# Substitutions in a minibinder against YtxC

The target was the putative sporulation protein YtxC from Alkaliphilus.

Target sequence: MNLLSIIVEEDLEFLKEKLNKQIQSFINEDIQLEENIINVDSAFNISYSVKIESIKNYPVSDFVNLFKYCIANALWEYIQHHEEPKLIKKILDDEFYYFEVAERAEIERIAIDILNSDNDVDVAINGDKFSRKAKIIKDLLEYFRDSNEIHLKGFITFRLKDYFIDLEDTLERAIEDFLMDREYNEFIKLLKYFVDIQESKIDLVHVVMDEEDHKYKLYDNHNKPIDNNCFNEIAKELTDYNHLTYEDILISTLITMAPSIIYIHKVSSIQQPEMIKTIAKVFTTKVKLCNGCDWCNINSKVKNNE

Starting binder: LKFLFKLYRVLKRFFERRKSGDDDDDDDFFDDFDEIADIAEYIYDKSERNGGFSGDNFFFSFVYLLYRLLYKRFR

A model of the two together, with the target as the first chain:
């Protein structure tokens, strides 16, 4: 009994690997599948047939439907691996050529990260309730109702037009993220410029992080607390109001204090290391990180007992 | 840096619009600017009530430094 045939022009070995992985369970059930591969004019025709008498565990129609579903999964993996990067590059080169080559490479990387997140909310912008994979699997299965032969290049070109639109939308989101990241990096460079042009006003500041409240304490080179409790109270009131973060307050405070050296203590206890990365980018060589030291052992108990 | 980056973007757009003379209309820009001004006024009033405690001025001093640098850049 003939099941279906697949015509593919490129990357036959990848497709064979994915097909063989998907059909392995049928081989384990002693279902006698035959695979035949013919090379014709730069294309490969992969054909499958089965001996009907080898199908013992379920009706033949259920087997055919399950087999087509397994093949659709292998074809999805081929489309995602082989075609999706080619389409992304083509869209970038044709529609977004005004970015430099290095910028288009970064935009592509961001777009691939968006696609791999498998976020149904992002894909559902058009009101669709299905993941990108589920949409393509559905289109393949609907195609297999009317035909037992698929030419992959033709199918992708003519039957996946909505998929191409979804890739364009993803690339527009990736471009927005890229431009935001670029502007943020320019802002970080500006903060570093502030640090570089200021005369040092204090020799040393100790920063002790308190993981309980996402608070910090500042100490001078004489181990005396630098009191900013009123500002921390203001920040609590503003957090609900305008989304002011403790990172915003700490970094602006450190820039204004203009220390020559910043010691950050207890860094291993910090759950969100992004603040430390930002401080290191802005203050560069002025920042020293500590996981434990003699100063920490003497002064490390961060309590709100002023 | 969510708030400070938002502040930077608002101030940058403000000075870019002054330099170019373009006043076409980004109502979101003016809402963001008013929000930032309200926060600055709140912080200033709170610092005066505390009798001039120097720690209260660190954030305001930074906002002022940022304003001046952007004014000079887009002058």
């Amino acid at each position: 009994m003939n099941l279906l045939s697949i015509i593919v022009e490129e990357d036959l070995e990848f497709l064979k690997e994915k097909l063989n992985k998907q059909i392995q369970s049928f081989i384990n059930e002693d279902i006698q599948l035959e695979e035949n591969i013919i090379n014709v004019d730069s294309a490969f025709n992969i054909s499958y047939s089965v001996k009907i008498e080898s199908i013992k565990n379920y009706p033949v129609s259920d087997f055919v439907n399950l087999f087509k579903y397994c093949i659709a999964n292998a074809l999805w993996e081929y489309i995602q691996h082989h075609e999706e990067p080619k389409l992304i590059k083509k869209i970038l080169d044709d529609e977004f050529y005004y970015f430099e080559v290095a910028e288009r490479a970064e935009i592509e990387r961001i777009a691939i990260d968006i696609l791999n997140s498998d976020n149904d909310v992002d894909v559902a912008i058009n009101g669709d309730k299905f993941s990108r994979k589920a949409k393509i699997i559905k289109d393949l299965l609907e195609y297999f109702r009317d035909s037992n032969e698929i030419h992959l290049k033709g199918f992708i070109t003519f039957r996946l037009k909505d998929y191409f639109i979804d890739l364009e939308d993803t690339l527009e989101r990736a471009i927005e993220d890229f431009l935001m990241d670029r502007e943020y990096n320019e802002f970080i460079k500006l903060l570093k410029y502030f640090v570089d042009i200021q005369e040092s006003k204090i020799d040393l500041v100790h920063v002790v992080m308190d993981e309980e409240d996402h608070k910090y304490k500042l100490y001078d080179n004489h181990n005396k607390p630098i009191d900013n409790n009123c500002f921390n109270e203001i920040a609590k009131e503003l957090t609900d109001y305008n989304h002011l973060t403790y990172e915003d307050i700490l970094i602006s405070t450190l820039i204004t204090m203009a220390p020559s050296i910043i010691y950050i203590h207890k860094v291993s206890s910090i759950q969100q290391p992004e603040m430390i990365k930002t401080i290191a980018k802005v203050f560069t060589t002025k920042v020293k990180l500590c996981n434990g030291c003699d100063w920490c052992n003497i002064n490390s108990k961060v309590k709100n007992n002023e | 840096l969510k708030f400070l980056f938002k502040l930077y973007r608002v101030l940058k757009r403000f000075f870019e619009r002054r330099k170019s003379g373009d006043d076409d209309d980004d109502d979101d820009f003016f809402d963001d600017f008013d929000e930032i001004a309200d926060i600055a006024e709140y912080i200033y009033d709170k610092s005066e009530r505390n009798g001039g405690f120097s720690g209260d001025n660190f954030f305001f001093s930074f906002v002022y430094l940022l304003y001046r640098l952007l004014y000079k850049r887009f002058r």

All structures and binding effects described here were predicted, not measured.

## 1. Position 59

The first mutant had alanine in place of Phe59, a helix 3 residue that packed against the target's Phe231 and Leu244. Against the parent sequence, it lost on predicted affinity. No reliable pose emerged, and a methyl group was probably too small to fill this hydrophobic patch.

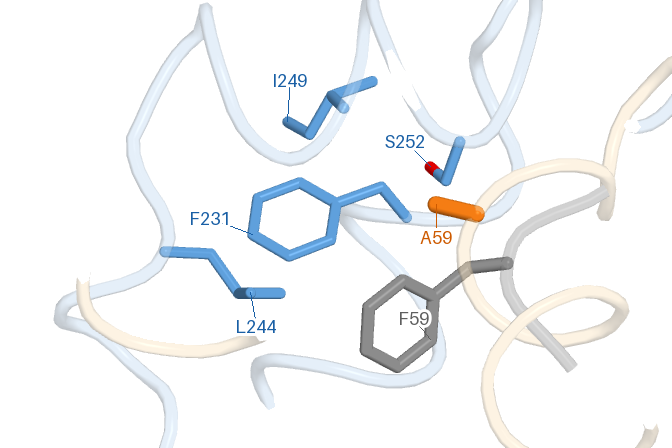
Alanine (orange, new) in place of Phe59 (gray, old), near target Phe231 and Leu244 (blue). Each close-up shows one of several predicted models, with close polar atoms joined by dashes; the text counts only contacts that most of the models share.

## 2. Position 3

Methionine was put in place of Phe3 in helix 1, which touched target Leu244 and hydrogen-bonded through its backbone to Asp248. The model suggested looser binding than the parent's. The pose was uncertain, but a flexible chain may have supported this spot less well than a rigid ring.

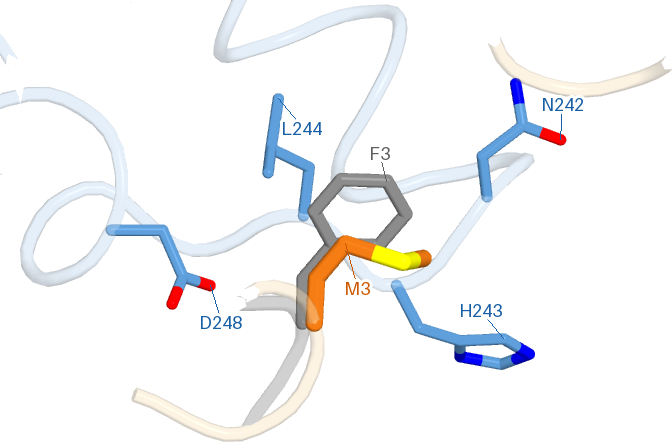
Methionine in place of Phe3, near target Leu244 and Asp248.

## 3. Position 58

This mutant carried lysine in place of Phe58, which lay in helix 3 against target Thr253, Thr256 and Met257. It was expected to track the parent closely. Lysine kept those contacts and the backbone hydrogen bond to Thr256, so its hydrocarbon stem apparently served as well as the ring.

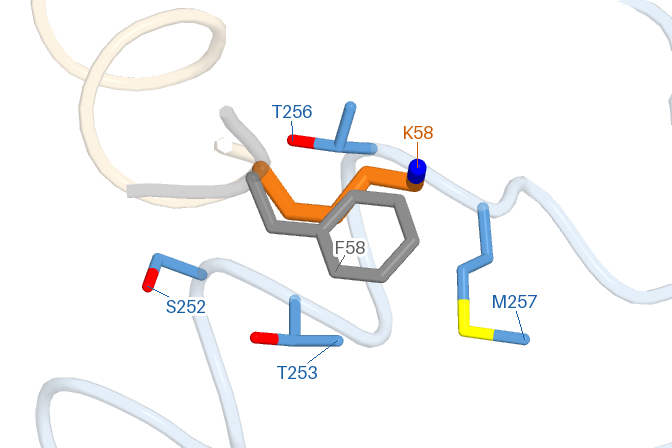
Lysine in place of Phe58, near target Thr253, Thr256 and Met257.

## 4. Position 55

Alanine went in place of Gly55, a loop residue with no lasting target contact. The mutant tied with the parent on predicted affinity. Both Ala55 and the binder's Asp56 now reached target Phe231, evidently to little effect.

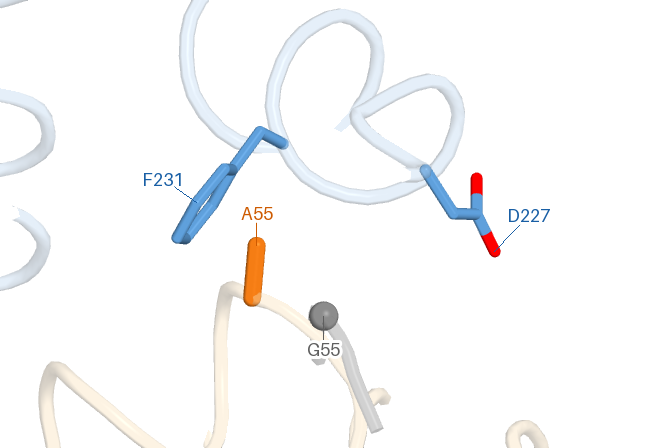
Alanine in place of Gly55, near target Asp227 and Phe231.

## 5. Position 1

Arginine was tried in place of Leu1, which nestled among target Tyr184, Phe187, Glu247, Ile251 and Thr278 just ahead of helix 1. Modeled binding became far looser, with no dependable pose. Burying a charge in this largely hydrophobic pocket was probably costly, even with Glu247 nearby.

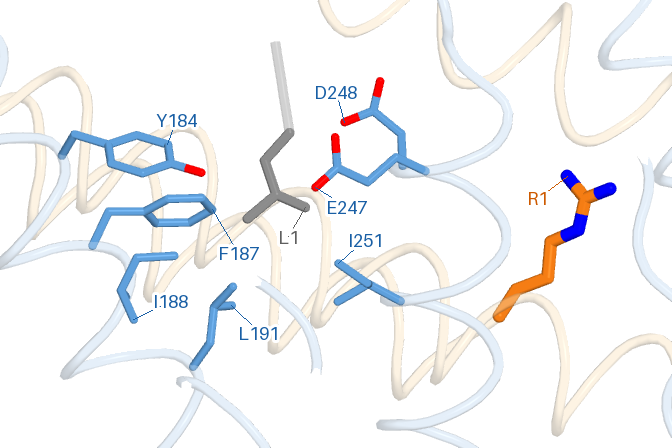
Arginine in place of Leu1, overlaid on the parent's pose near target Tyr184, Phe187 and Ile251.

## 6. Positions 1 and 61

This mutant combined methionine in place of the pocket residue Leu1 with glutamate in place of Ser61, which only grazed target Thr256 from helix 3. It was predicted to outbind the parent and became the new parent sequence. Met1 kept leucine's contacts and added target Ile188 and Leu191, while Glu61 packed on Thr256. A longer nonpolar chain plausibly filled the pocket better, but neither substitution was tested alone.

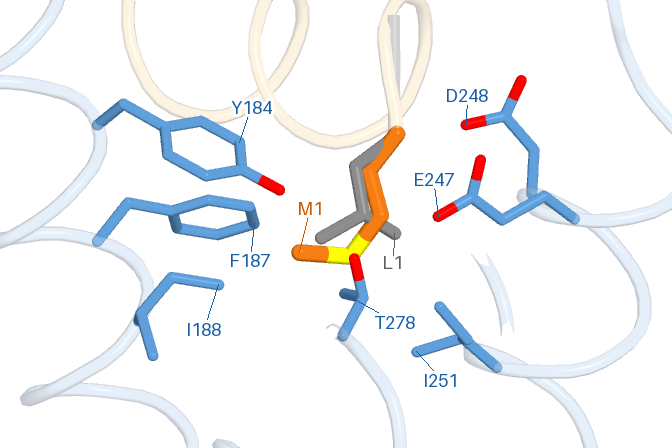
Methionine in place of Leu1, near target Tyr184, Phe187, Ile188 and Ile251.

## 7. Position 50

Phenylalanine went in place of Asn50 in helix 2, which made only slight contact with target Cys230. Predicted affinity was about level with the parent's. The ring packed on Cys230, but that contact seemed to be worth little.

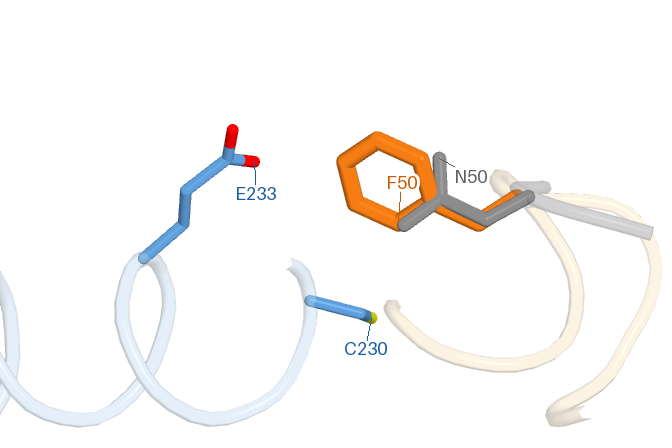
Phenylalanine in place of Asn50, near target Cys230 and Glu233.

## 8. Position 58

Tyrosine was put in place of Phe58, which in this parent touched target Phe231, Thr253 and Met257. The model suggested essentially unchanged binding, and the parent was retained. Tyrosine gave up Phe231 and picked up Thr256, perhaps an even trade.

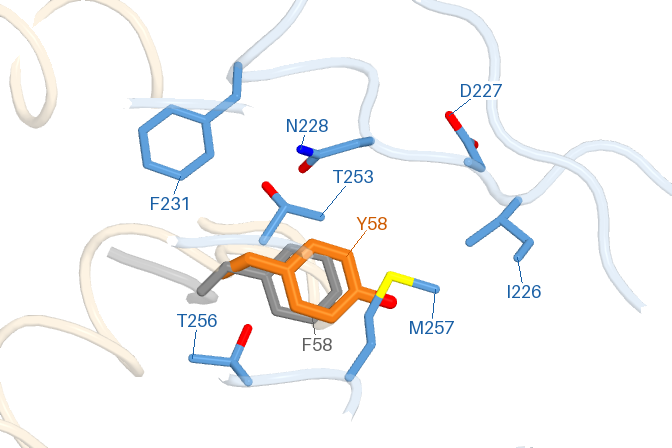
Tyrosine in place of Phe58, near target Phe231, Thr253, Thr256 and Met257.

## 9. Positions 2 and 35

This mutant had tyrosine in place of Lys2, which brushed target Asp248 from helix 1, and alanine in place of Glu35, a helix 2 residue without a steady partner. It was expected to bind much like the parent. Tyr2 packed on target His243 and Ala35 made no stable contact, suggesting that both sites were peripheral.

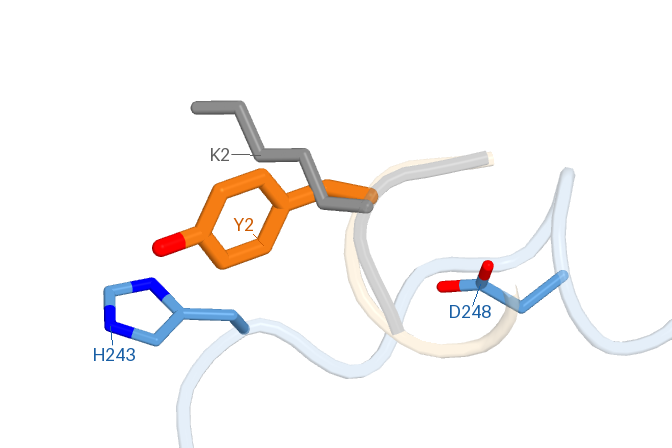
Tyrosine in place of Lys2, near target His243 and Asp248.

## 10. Position 42

Glutamate went in place of Tyr42 in helix 2, which packed on target Ile234, Glu237 and Leu238 and hydrogen-bonded to Glu237. The mutant tied on predicted affinity. Glu42 kept only Leu238, while the binder's Lys46 gained packing on Glu237. The ring's contacts were apparently dispensable.

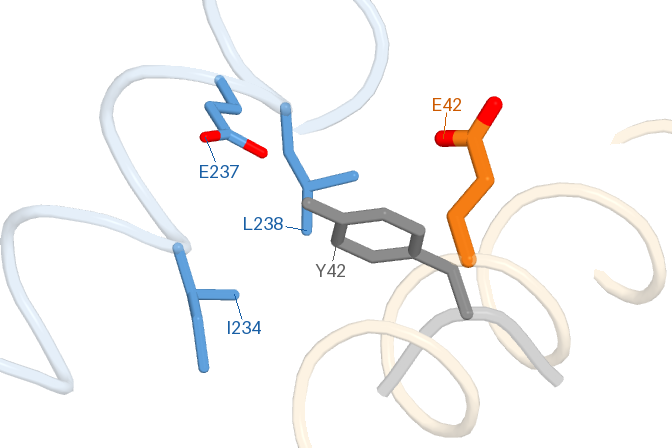
Glutamate in place of Tyr42, near target Ile234, Glu237 and Leu238.

## 11. Position 69

Threonine was tried in place of Leu69, which rested on target Leu190 and Phe194 from helix 3. Modeled binding tightened, and this mutant became the parent. Thr69 touched only Phe194, but the binder's Phe62 gained contact with that ring, Glu61 formed a salt bridge with target Lys201, and Phe58 regained its backbone bond to Thr256. The smaller side chain may have let helix 3 settle more favorably, although helix 2 lost contacts with target Glu237.

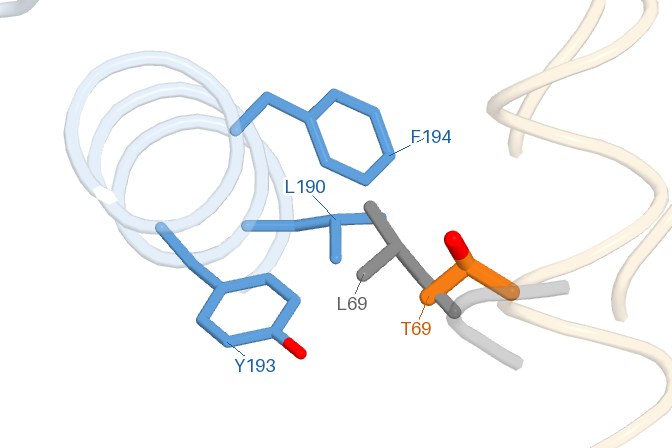
Threonine in place of Leu69, near target Leu190, Tyr193 and Phe194.

## 12. Position 58

Tyrosine was again put in place of Phe58, which now packed on target Thr253, Thr256 and Met257. The mutant was predicted to outbind the parent and was carried forward. Tyr58 kept the same contacts, and the binder's distant Arg13 gained a salt bridge with target Glu183. The local contacts did not explain the gain, and the tie in mutant 8 suggested that it depended on the Thr69 background.

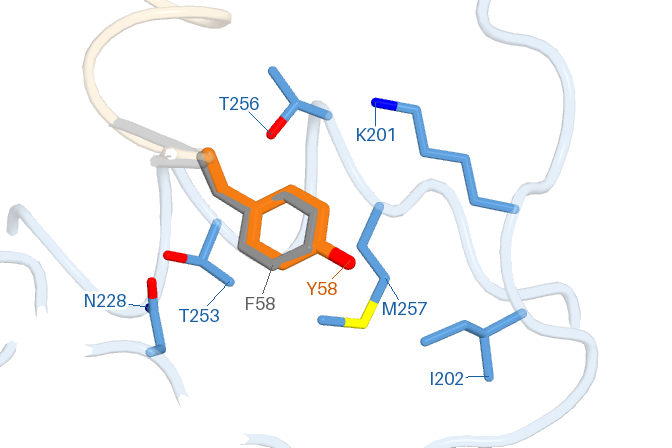
Tyrosine in place of Phe58, near target Thr253, Thr256 and Met257.

## 13. Position 50

Phenylalanine went in place of Asn50, which had no steady target contact in this parent. The mutant lost on predicted affinity. Phe50 packed on target Glu233, while the Arg13 salt bridge and the contact between binder Phe59 and target Ile234 disappeared. The ring, harmless in mutant 7, may have nudged this parent out of its preferred fit.

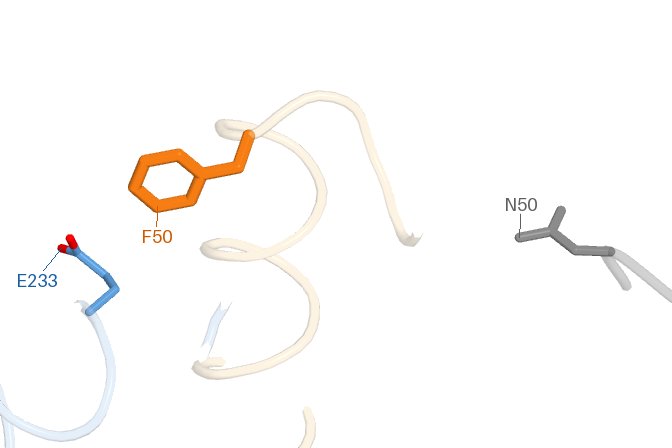
Phenylalanine in place of Asn50, with the old binder overlaid on the new pose near target Glu233.

## 14. Positions 49 and 50

This mutant paired lysine in place of Arg49 with phenylalanine in place of Asn50, two helix 2 positions without lasting target contacts. The model suggested looser binding. Lys49 found no partner and Phe50 touched target Cys230. The same Arg13 and Phe59 contacts vanished, so lysine apparently did not offset the ring's effect.

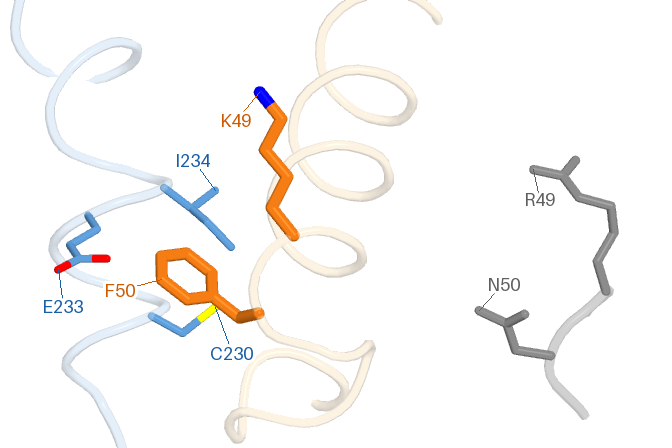
Lysine in place of Arg49 and phenylalanine in place of Asn50, near target Cys230, Glu233 and Ile234.

## 15. Position 62

Arginine was put in place of Phe62, which reached from helix 3 to target Leu191, Phe194, Ser252 and Ile255. The mutant was expected to fall far short of the parent, and no trustworthy pose was found. As at position 1, a mostly nonpolar pocket probably could not accommodate the charge.

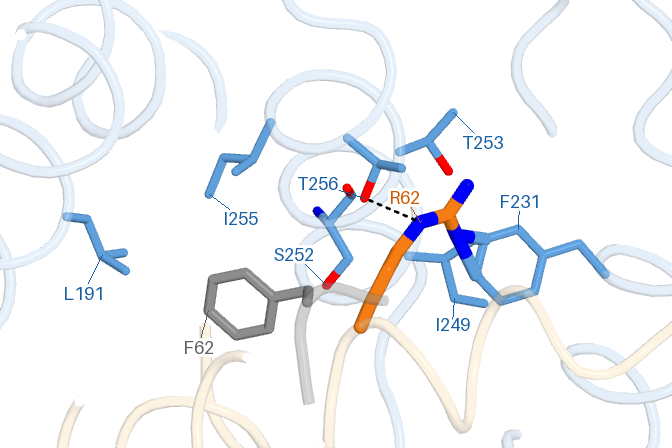
Arginine in place of Phe62, near target Leu191, Ser252 and Ile255.

## 16. Positions 50 and 65

This mutant had phenylalanine in place of the unengaged Asn50 and arginine in place of Leu65, which touched target Phe194 and Gln198 from helix 3. It lost on predicted affinity. Phe50 met target Cys230, while Arg65 packed on Phe194 and hydrogen-bonded to its backbone and to Gln198. Since Phe50 alone had been unfavorable in this parent, arginine could not be blamed with any certainty.

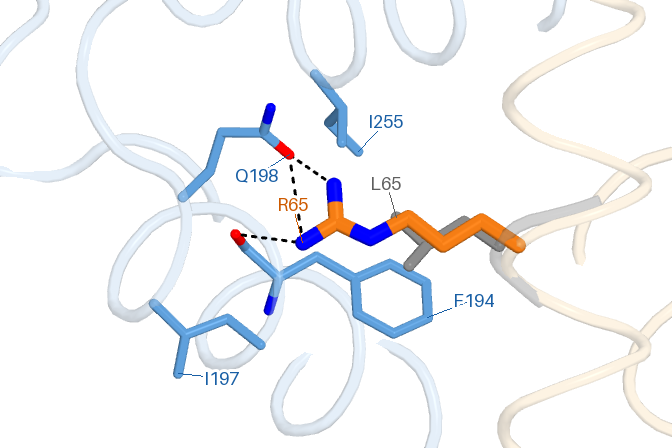
Arginine in place of Leu65, near target Phe194 and Gln198.

## 17. Positions 9 and 61

Leucine went in place of Arg9 in helix 1, and lysine in place of Glu61. Arg9 had touched target Met180 and formed a salt bridge with Glu183, while Glu61 had paired with Lys201 and touched Thr256. Modeled binding was about unchanged, so the parent was retained. Leu9 packed on Glu183 and Lys61 on Thr256, but both salt bridges were lost, along with those from binder Lys12 to Glu186 and Arg13 to Glu183. These charge pairs probably contributed little overall.

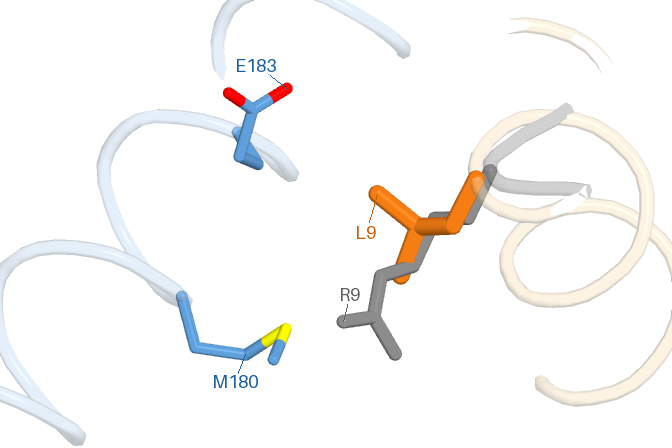
Leucine in place of Arg9, near target Met180 and Glu183.

## What the predictions favored

The best design was mutant 12, carrying Met1, Tyr58, Glu61 and Thr69. It had a confidently modeled interface and was predicted to bind far better than the starting binder.

Final binder: MKFLFKLYRVLKRFFERRKSGDDDDDDDFFDDFDEIADIAEYIYDKSERNGGFSGDNYFFEFVYLLYRTLYKRFR

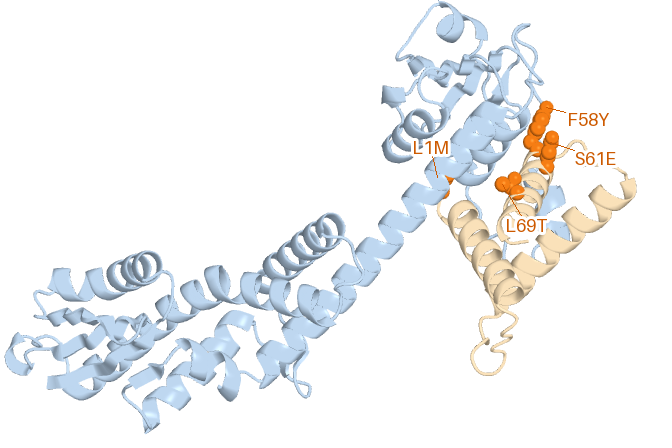
The final complex, with the target in pale blue, the binder in pale orange and the substituted side chains as orange spheres.

The predictions favored hydrophobic anchors on the binder: a long nonpolar chain at position 1 beside target Tyr184, Phe187 and Ile251, phenylalanines at 3 and 59 against Leu244, and phenylalanine at 62 among Leu191, Phe194 and Ile255. Binder Leu4, Phe5 and Tyr8 also covered target Phe187, and the backbone at the binder's N-terminus bonded to Glu247 and Asp248, though these features were not tested directly.

At the edges, the models preferred the smaller threonine at binder position 69 and, alongside it, tyrosine at 58. Positions 2, 9, 35, 42, 55 and 61 tolerated the changes tried, and salt bridges appeared secondary. The predictions argued against arginine in the pockets at 1 and 62, against giving up the rings at 3 and 59, and against phenylalanine at 50 once Tyr58 and Thr69 were present.